The target was the YcgL domain-containing protein AHAT_33570 from Alteromonadaceae.

Target sequence, possibly a single domain of the protein: MFCAVYKSLKKQQTYLYIEKKDDFSPVPASLLELMGAKELVMLVPKRPTKDFASVEINTLEAAFKEQGYYLQLPPPPENYLKQHLAAQAKAKND

Starting antibody Fv, numbered sequentially along each chain: VH: QVQLVQSGAEVKKPGASVKVSCKASGYNITDRSMNWMRQAPGQGLEWMGWILQSEDLSKYADKFQGRVTFTLDTSISTAYMELSRLRSDDTAVYYCARLSEDGLYFAYWGQGTLVTVSS VL: DVVMTQSPLSLPVTLGQPASISCRSSQSLILSPDLIFLHWYLQKPGQSPQLLIYKASDRASGVPDRFSGSGSGTDFTLKISRVEAEDVGVYYCMQNLHTPLTFGQGTKLEIK

Backbone model:
């Protein structure tokens, strides 16, 4: 088993990756309570050969080694828009 | 309104055990973690661990692993911390605490329970 | 374990003067730009700790605006613009992103 992926039902676009299905013991209480109710959305039985969805496989492996979980959050919408507008401004000036 | 009310001070001899209670009101104790901290006289705060019954999980700081047990009695909305094989350096004020609704910070603290371990 | 290092550990201050307390963590406490797991508590003599600042910079309800927090990643500061007698006690920074949860050593604020 490479990992199990859980979606938060409370916090939008928030995913928790753990190495053992249903074993949340590595996860801090603050993060479990931040997520609230969660739903298993994927089992990944074998290390992927390509980057996993929007998360690099090396990032997942480093997090598993260091802390035993990975928490994926969306960027804040305002920050994403600022980054997009900055990229547009740079392209226009070029 | 969330309140945490702890049991009274205790005096113990080395080698004994102590069980500190934390009665919670204003929420369902199964739905939120109960955290335990302690503070030796004149010292800083030290996290001991937590219990979260809805996840069937307890986490103990390595220093206390094997000596501390957290339990809940949901029928009386009470959390317990039991520390065994007491030593003089276990003399401290023990606190229960619960996180805020969004899980960010400790919003609710018990009043503290002094446990004195002396021969 | 994440080490939380406070400075100074003892802080004598004249009433009405500013005070500043530093907290450094051995690991980043930022999960996202709006989720920072660094919090400041005040423990007044004989009392349980009480929240002052959460997420590095947000004042808890009822906390006077003379208290402010700032910082990034691993370096954080609590400031009191004008110290009052009621501010006496021990100030702790705390992180709850990494297990085990850890506190700074405490900064004892006293009036000169």
């Amino acid at each position: 088993m490479f990992c199990a992926v859980y979606k938060s039902l409370k916090k939008q676009q928030t995913y928790l990756y753990i190495e053992k299905k249903d074993d949340f013991s590595p996860v801090p209480a603050s993060l479990l309570e931040l997520m609230g109710a969660k739903e298993l959305v994927m089992l990944v039985p074998k290390r992927p050969t390509k980057d996993f969805a929007s998360v690099e496989i090396n990032t997942l492996e480093a997090a598993f080694k260091e802390q035993g979980y990975y928490l994926q959050l969306p960027p804040p919408p305002e920050n994403y828009l600022k980054q997009h507008l900055a990229a547009q401004a740079k392209a226009k000036n070029d | 309104q969330v309140q945490l009310v702890q049991s009274g001070a205790e005096v113990k001899k080395p080698g004994a055990s102590v069980k500190v209670s934390c009665k919670a009101s204003g929420y369902n104790i199964t739905d939120r973690s109960m955290n335990w901290m302690r503070q030796a006289p004149g010292q800083g705060l030290e996290w001991m661990g937590w219990i979260l019954q809805s996840e069937d999980l307890s986490k103990y700081a390595d220093k206390f692993q094997g000596r501390v047990t957290f339990t809940l009695d949901t029928s009386i909305s009470t959390a317990y911390m039991e520390l065994s094989r007491l030593r003089s350096d276990d003399t401290a004020v023990y606190y229960c605490a619960r996180l805020s609704e969004d899980g960010l910070y400790f919003a609710y603290w018990g009043q503290g329970t002094l446990v004195t371990v002396s021969s | 374990d994440v080490v939380m290092t406070q400075s100074p550990l003892s802080l004598p201050v004249t009433l009405g003067q500013p005070a500043s307390i530093s907290c450094r963590s051995s690991q980043s406490l930022i999960l996202s730009p709006d989720l920072i797991f660094l919090h400041w508590y005040l423990q007044k003599p004989g009392q349980s700790p009480q929240l002052l600042i959460y997420k590095a910079s947000d004042r808890a309800s009822g906390v006077p605006d003379r208290f402010s927090g700032s910082g990034s990643g691993t370096d954080f500061t609590l400031k009191i613009s004008r110290v009052e007698a009621e501010d006496v006690g021990v100030y702790y920074c705390m992180q709850n992103l990494h297990t085990p949860l850890t506190f700074g050593q405490g900064t004892k604020l006293e009036i000169k």

All structures and changes in binding described here were predicted computationally, and none was measured in the laboratory.

## Candidate 1: VH E55V

The CDR-H2 mutation VH E55V performed on a par with the starting design in silico and was not kept. The glutamate had formed a salt bridge with target K38, whereas valine lay against target F24. The new hydrophobic contact may have roughly offset the lost charge pair.

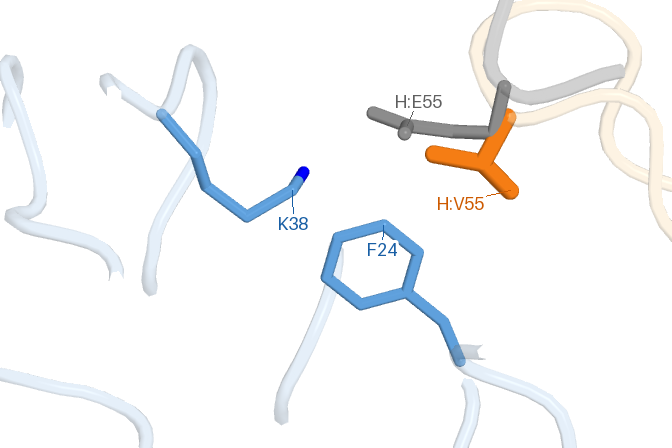
VH E55V near target F24 and K38, with the old side chain in gray, the new one in orange and target residues in blue. The close-ups each come from a single predicted structure, whose polar contacts are dashed; some don't hold up in repeat predictions, and the text doesn't count them.

## Candidate 2: VL N96Q

With VL N96Q in CDR-L3, the candidate underperformed the starting design in silico and was dropped. The backbone of VL N96 had been hydrogen-bonded to target S30, and the mutant gave no reliable pose. Glutamine offers the same backbone groups, so its extra methylene may have disturbed the fit of the loop.

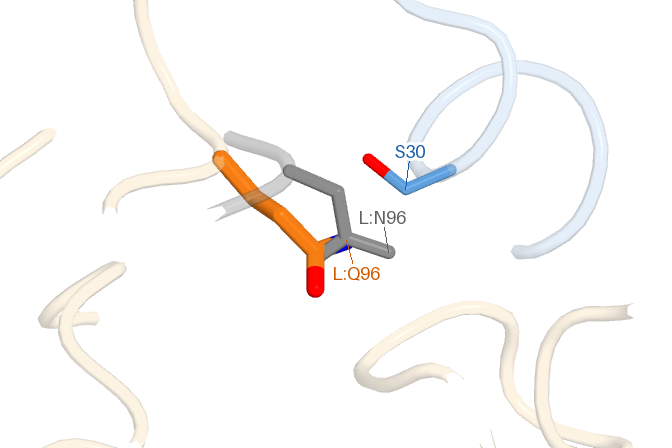
VL N96Q beside target S30.

## Candidate 3: VH L57A/VL L29V

The double mutation VH L57A/VL L29V outperformed the starting design in silico and became the best design so far. In CDR-H2, VH L57 had rested on target F24 and S25, and alanine retained only the F24 contact. VL position 29, in CDR-L1, had no consistent contact with the target before or after.

Elsewhere, VH R32 no longer lay near the similarly charged target K10, and VH E101 lost its backbone hydrogen bond to that lysine. Reduced crowding or repulsion may have helped, but the contributions of the two mutations could not be separated.

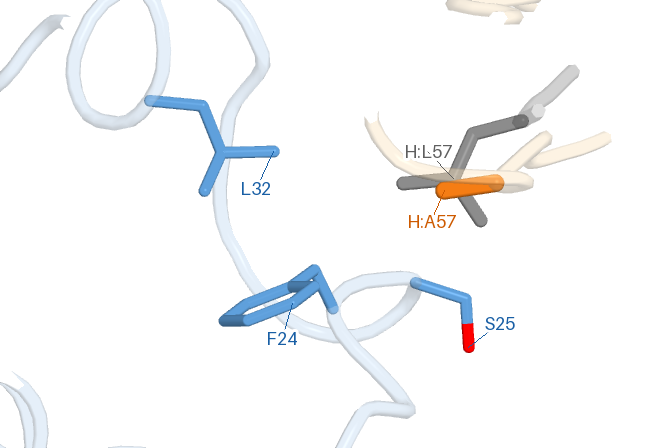
VH L57A with target F24, S25 and L32.

## Candidate 4: VH A57F

VH A57F underperformed the best design so far by a wide margin in silico, and alanine stayed. Where alanine had touched target F24, phenylalanine yielded no dependable model of the complex. Aromatic rings often pair favorably, but this site probably lacked room for a large, rigid side chain.

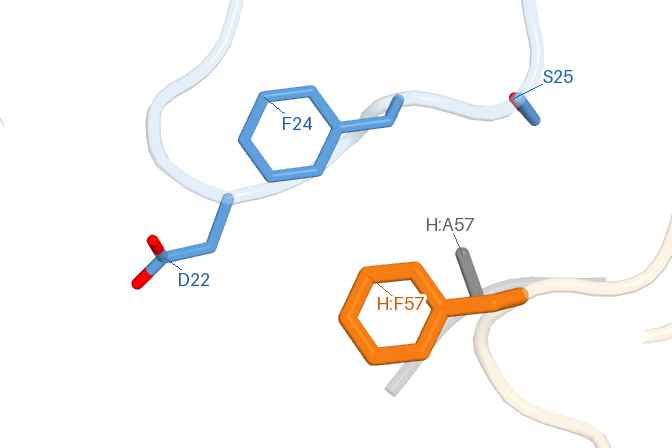
VH A57F near target D22, F24 and S25.

## Candidate 5: VH R32S

Introducing VH R32S into CDR-H1 made the design underperform severely in silico, so arginine was retained. It had formed a salt bridge with E33 on a target helix, and the serine variant could not be placed with confidence. Short and uncharged, serine was presumably unable to replace that interaction.

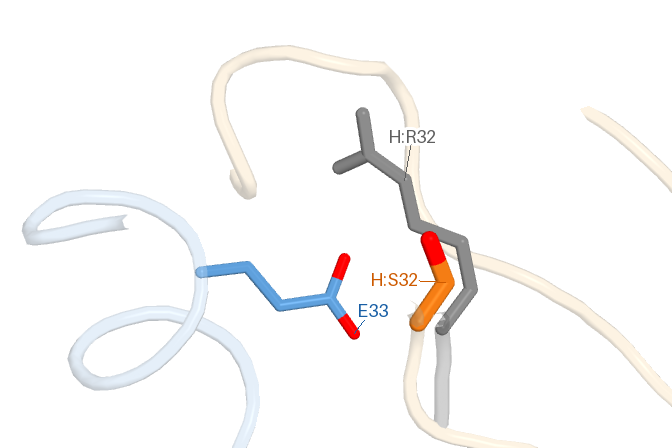
VH R32S and target E33.

## Candidate 6: VL L31I

VL L31I, in CDR-L1, underperformed in silico and was set aside. Both isomers contacted target L73, and VL L35 gained a contact with the same residue. The contacts therefore did not explain the decline, although branching closer to the backbone may have suited the loop less well.

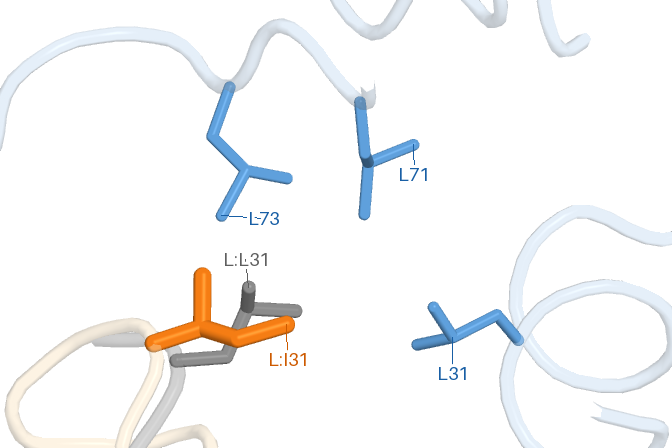
VL L31I among target L31, L71 and L73.

## Candidate 7: VH W50I

The candidate carrying VH W50I greatly underperformed the best design so far in silico and was discarded. This CDR-H2 tryptophan had covered A29 and L32 on the target helix, and no trustworthy pose emerged with isoleucine. Hydrophobic character alone seemed insufficient without the broad, flat surface of the ring.

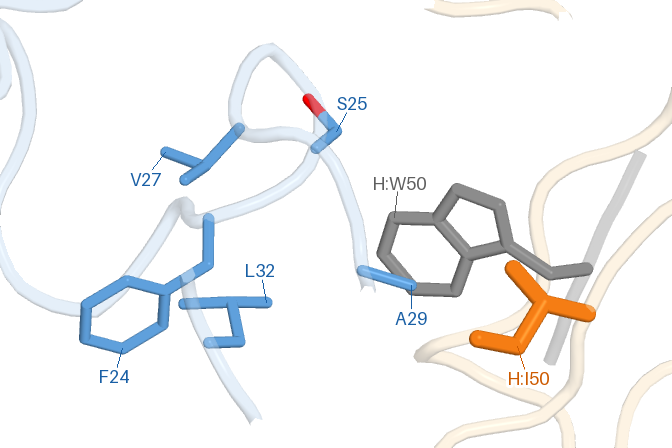
VH W50I with target F24, S25, V27, A29 and L32.

## Candidate 8: VH G103N

In CDR-H3, VH G103N underperformed heavily in silico, and glycine was kept. The glycine had only grazed target S30 and E33, yet with asparagine the arrangement of the complex became uncertain. There may have been no space for a side chain so near the helix, or the loop may have needed backbone angles that favor glycine.

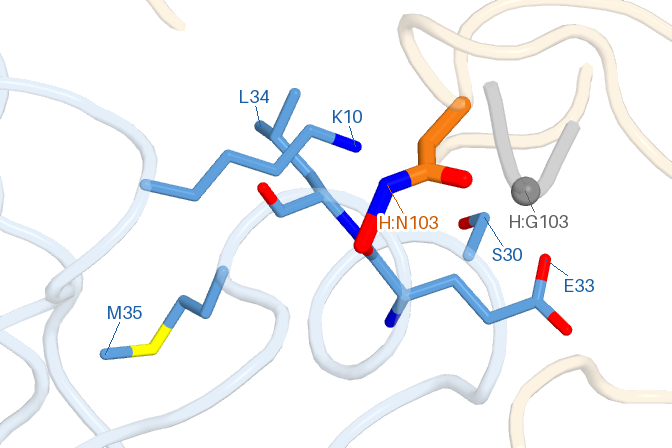
VH G103N near target K10, S30, E33, L34 and M35.

## Candidate 9: VH S58K

VH S58K left performance in silico essentially unchanged and was not adopted. Serine and lysine alike made only glancing contact with target S25. At this peripheral CDR-H2 position, the added length and positive charge apparently found no partner.

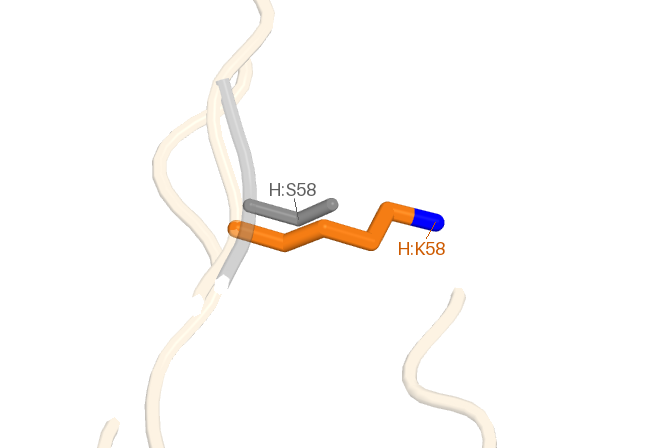
VH S58K, with no target residue close enough to be drawn.

## Candidate 10: VH E55V

Made on the design carrying VH L57A/VL L29V, the mutation VH E55V outperformed the best design so far in silico and was carried forward. Once again, a salt bridge with target K38 gave way to packing against target F24. This time VH A57 also lost its contact with F24.

The same mutation had been neutral in the starting design, so its value depended on the background. One plausible reading was that valine added little while VH L57 covered F24, but became useful once the smaller alanine left that ring more accessible.

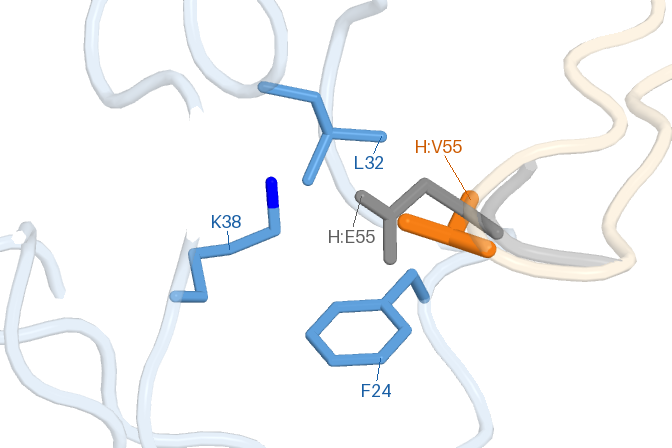
VH E55V with target F24, L32 and K38.

## Candidate 11: VH L52Y

The CDR-H2 mutation VH L52Y outperformed its parent in silico, giving a new best design so far. Leucine had contacted target L32, and tyrosine preserved that contact while extending to target E33. The larger ring probably covered more of the helix, including the nonpolar stem of the glutamate, which can serve as a packing surface despite its charged tip.

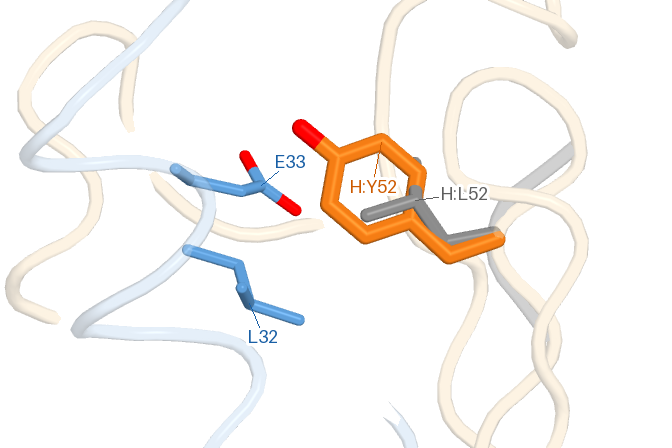
VH L52Y beside target L32 and E33, with the old binder laid onto the new pose.

## Candidate 12: VH W50Y

With VH W50Y, the design underperformed in silico, and tryptophan remained. Tyrosine kept the contacts with target A29 and L32 and added a hydrogen bond to the backbone of target V27, while VH V55 gained contact with target L32. These additions did not account for the decline. Together with the larger loss for isoleucine, the result suggested that an aromatic ring mattered here and that the broader indole fitted best.

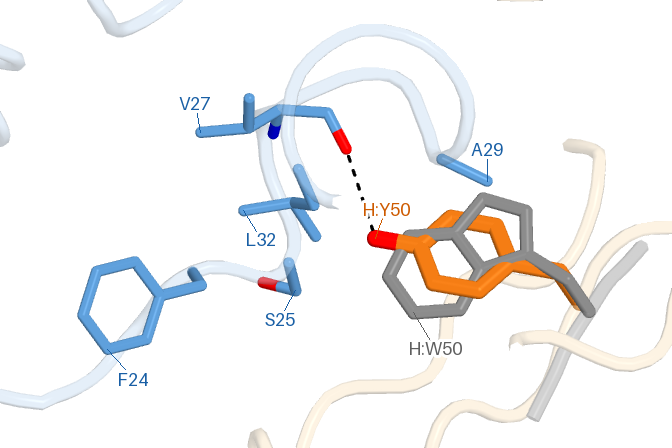
VH W50Y near target F24, S25, V27, A29 and L32.

## Candidate 13: VH R32H/VL T99N

VH R32H/VL T99N roughly matched the best design so far in silico, and neither mutation was kept. Histidine still lay against target E33 but replaced the salt bridge with a hydrogen bond, and the like-charge approach to target K10 disappeared. In CDR-L3, VL T99 had only brushed target P28, whereas asparagine packed against it and hydrogen-bonded to the backbone of target P26. Histidine may have been an adequate substitute, or a gain in VL may have masked a loss in VH.

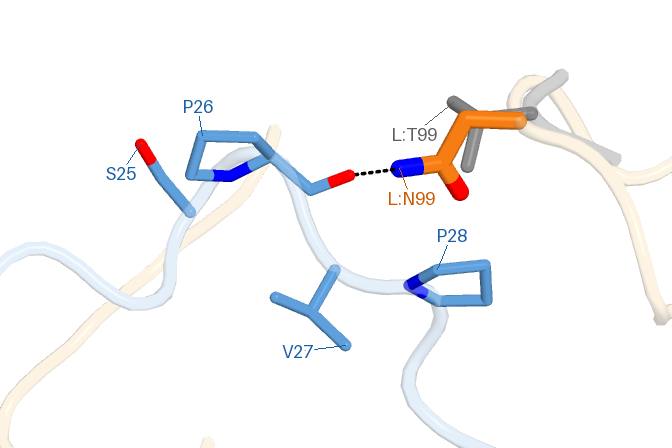
VL T99N alongside target S25, P26, V27 and P28.

## Candidate 14: VL S32L

The CDR-L1 mutation VL S32L underperformed in silico and was rejected. Leucine turned the serine's marginal contact with target L73 into fuller packing, but VL L35 lost its contact with target L34. The added bulk may have shifted the loop away from a more useful interaction with the helix.

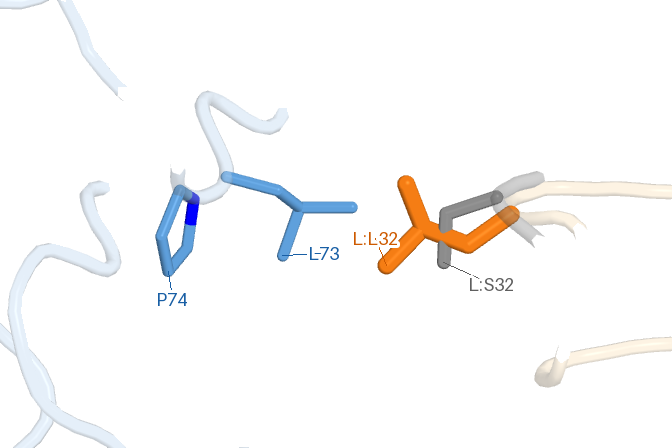
VL S32L with target L73 and P74.

## Candidate 15: VL I36T/H98F

Together, VL I36T/H98F underperformed the best design so far in silico, and both were dropped. VL position 36 made no persistent target contact with either residue, and position 98 went from none to a faint contact with target Q67. VL L31 gained packing against target L71, while VL L35 again parted from target L34. That loss echoed the preceding candidate, although it could not be assigned to either mutation.

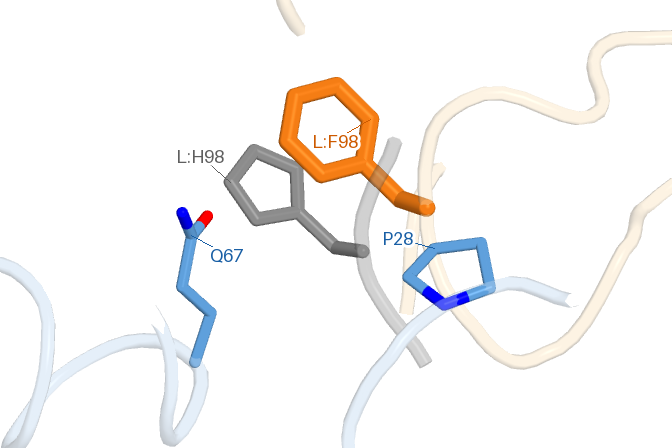
VL H98F near target P28 and Q67.

## Candidate 16: VH L104V

VH L104V made no appreciable difference in silico, and leucine was left in place. Neither side chain at this CDR-H3 position engaged the target consistently, which probably explained why shortening it was tolerated.

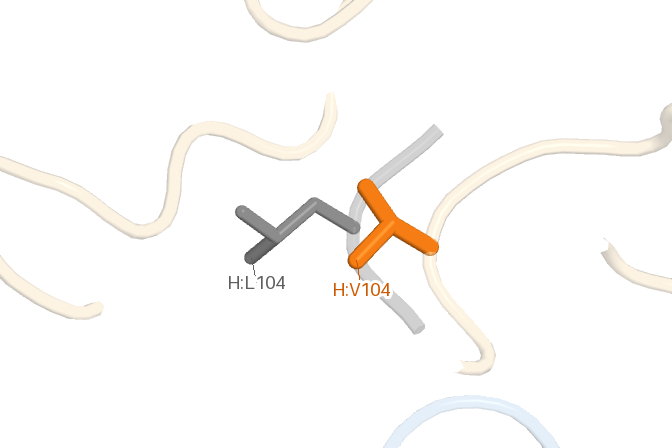
VH L104V, with no target residue near enough to appear.

## The final design

The best design overall was candidate 11, which carried VH L52Y/E55V/L57A and VL L29V. It far outperformed the starting design in silico, and its interface was predicted with moderate confidence.

Final sequence: VH: QVQLVQSGAEVKKPGASVKVSCKASGYNITDRSMNWMRQAPGQGLEWMGWIYQSVDASKYADKFQGRVTFTLDTSISTAYMELSRLRSDDTAVYYCARLSEDGLYFAYWGQGTLVTVSS VL: DVVMTQSPLSLPVTLGQPASISCRSSQSVILSPDLIFLHWYLQKPGQSPQLLIYKASDRASGVPDRFSGSGSGTDFTLKISRVEAEDVGVYYCMQNLHTPLTFGQGTKLEIK

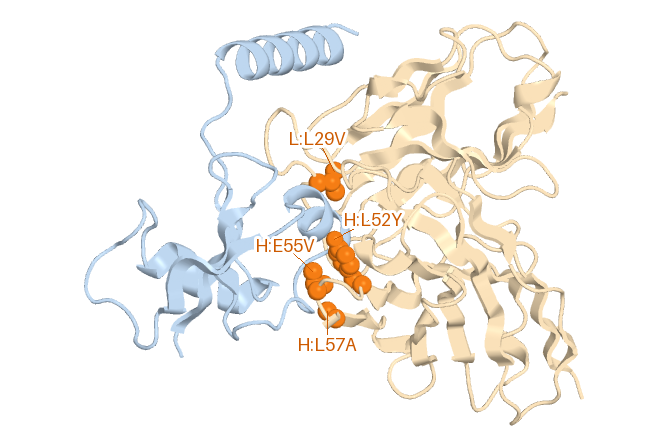
The final complex, with the target in pale blue, the binder in pale orange and side chains that differ from the start as orange spheres.

## What the predictions favored

The modelled interface centered on the target helix from A29 to L34. Target E33 formed a salt bridge with VH R32, hydrogen-bonded to VH S33 and lay against VH Y52 and L99, while VH W50 covered target A29 and L32. VL F37 and L97 met target L31, VL L31 and L35 met target L73, and VL L35 also reached target L34. The backbones of VL N96 and VH E101 bonded to target S30 and K10, respectively.

The predictions favored broad aromatic side chains against the helix, with tryptophan at VH 50 and tyrosine at VH 52, and a residue at VH 32 able to bond with target E33. Near target F24 they favored compact nonpolar residues, although valine at VH 55 helped only after VH L57A/VL L29V. They disfavored a bulky ring at VH 57, serine at VH 32, smaller residues at VH 50, and added bulk at VH G103 or VL N96. In CDR-L1 they preferred leucine to isoleucine at VL 31 and serine to leucine at VL 32, and new contacts brought no advantage when VL L35 lost touch with the target helix.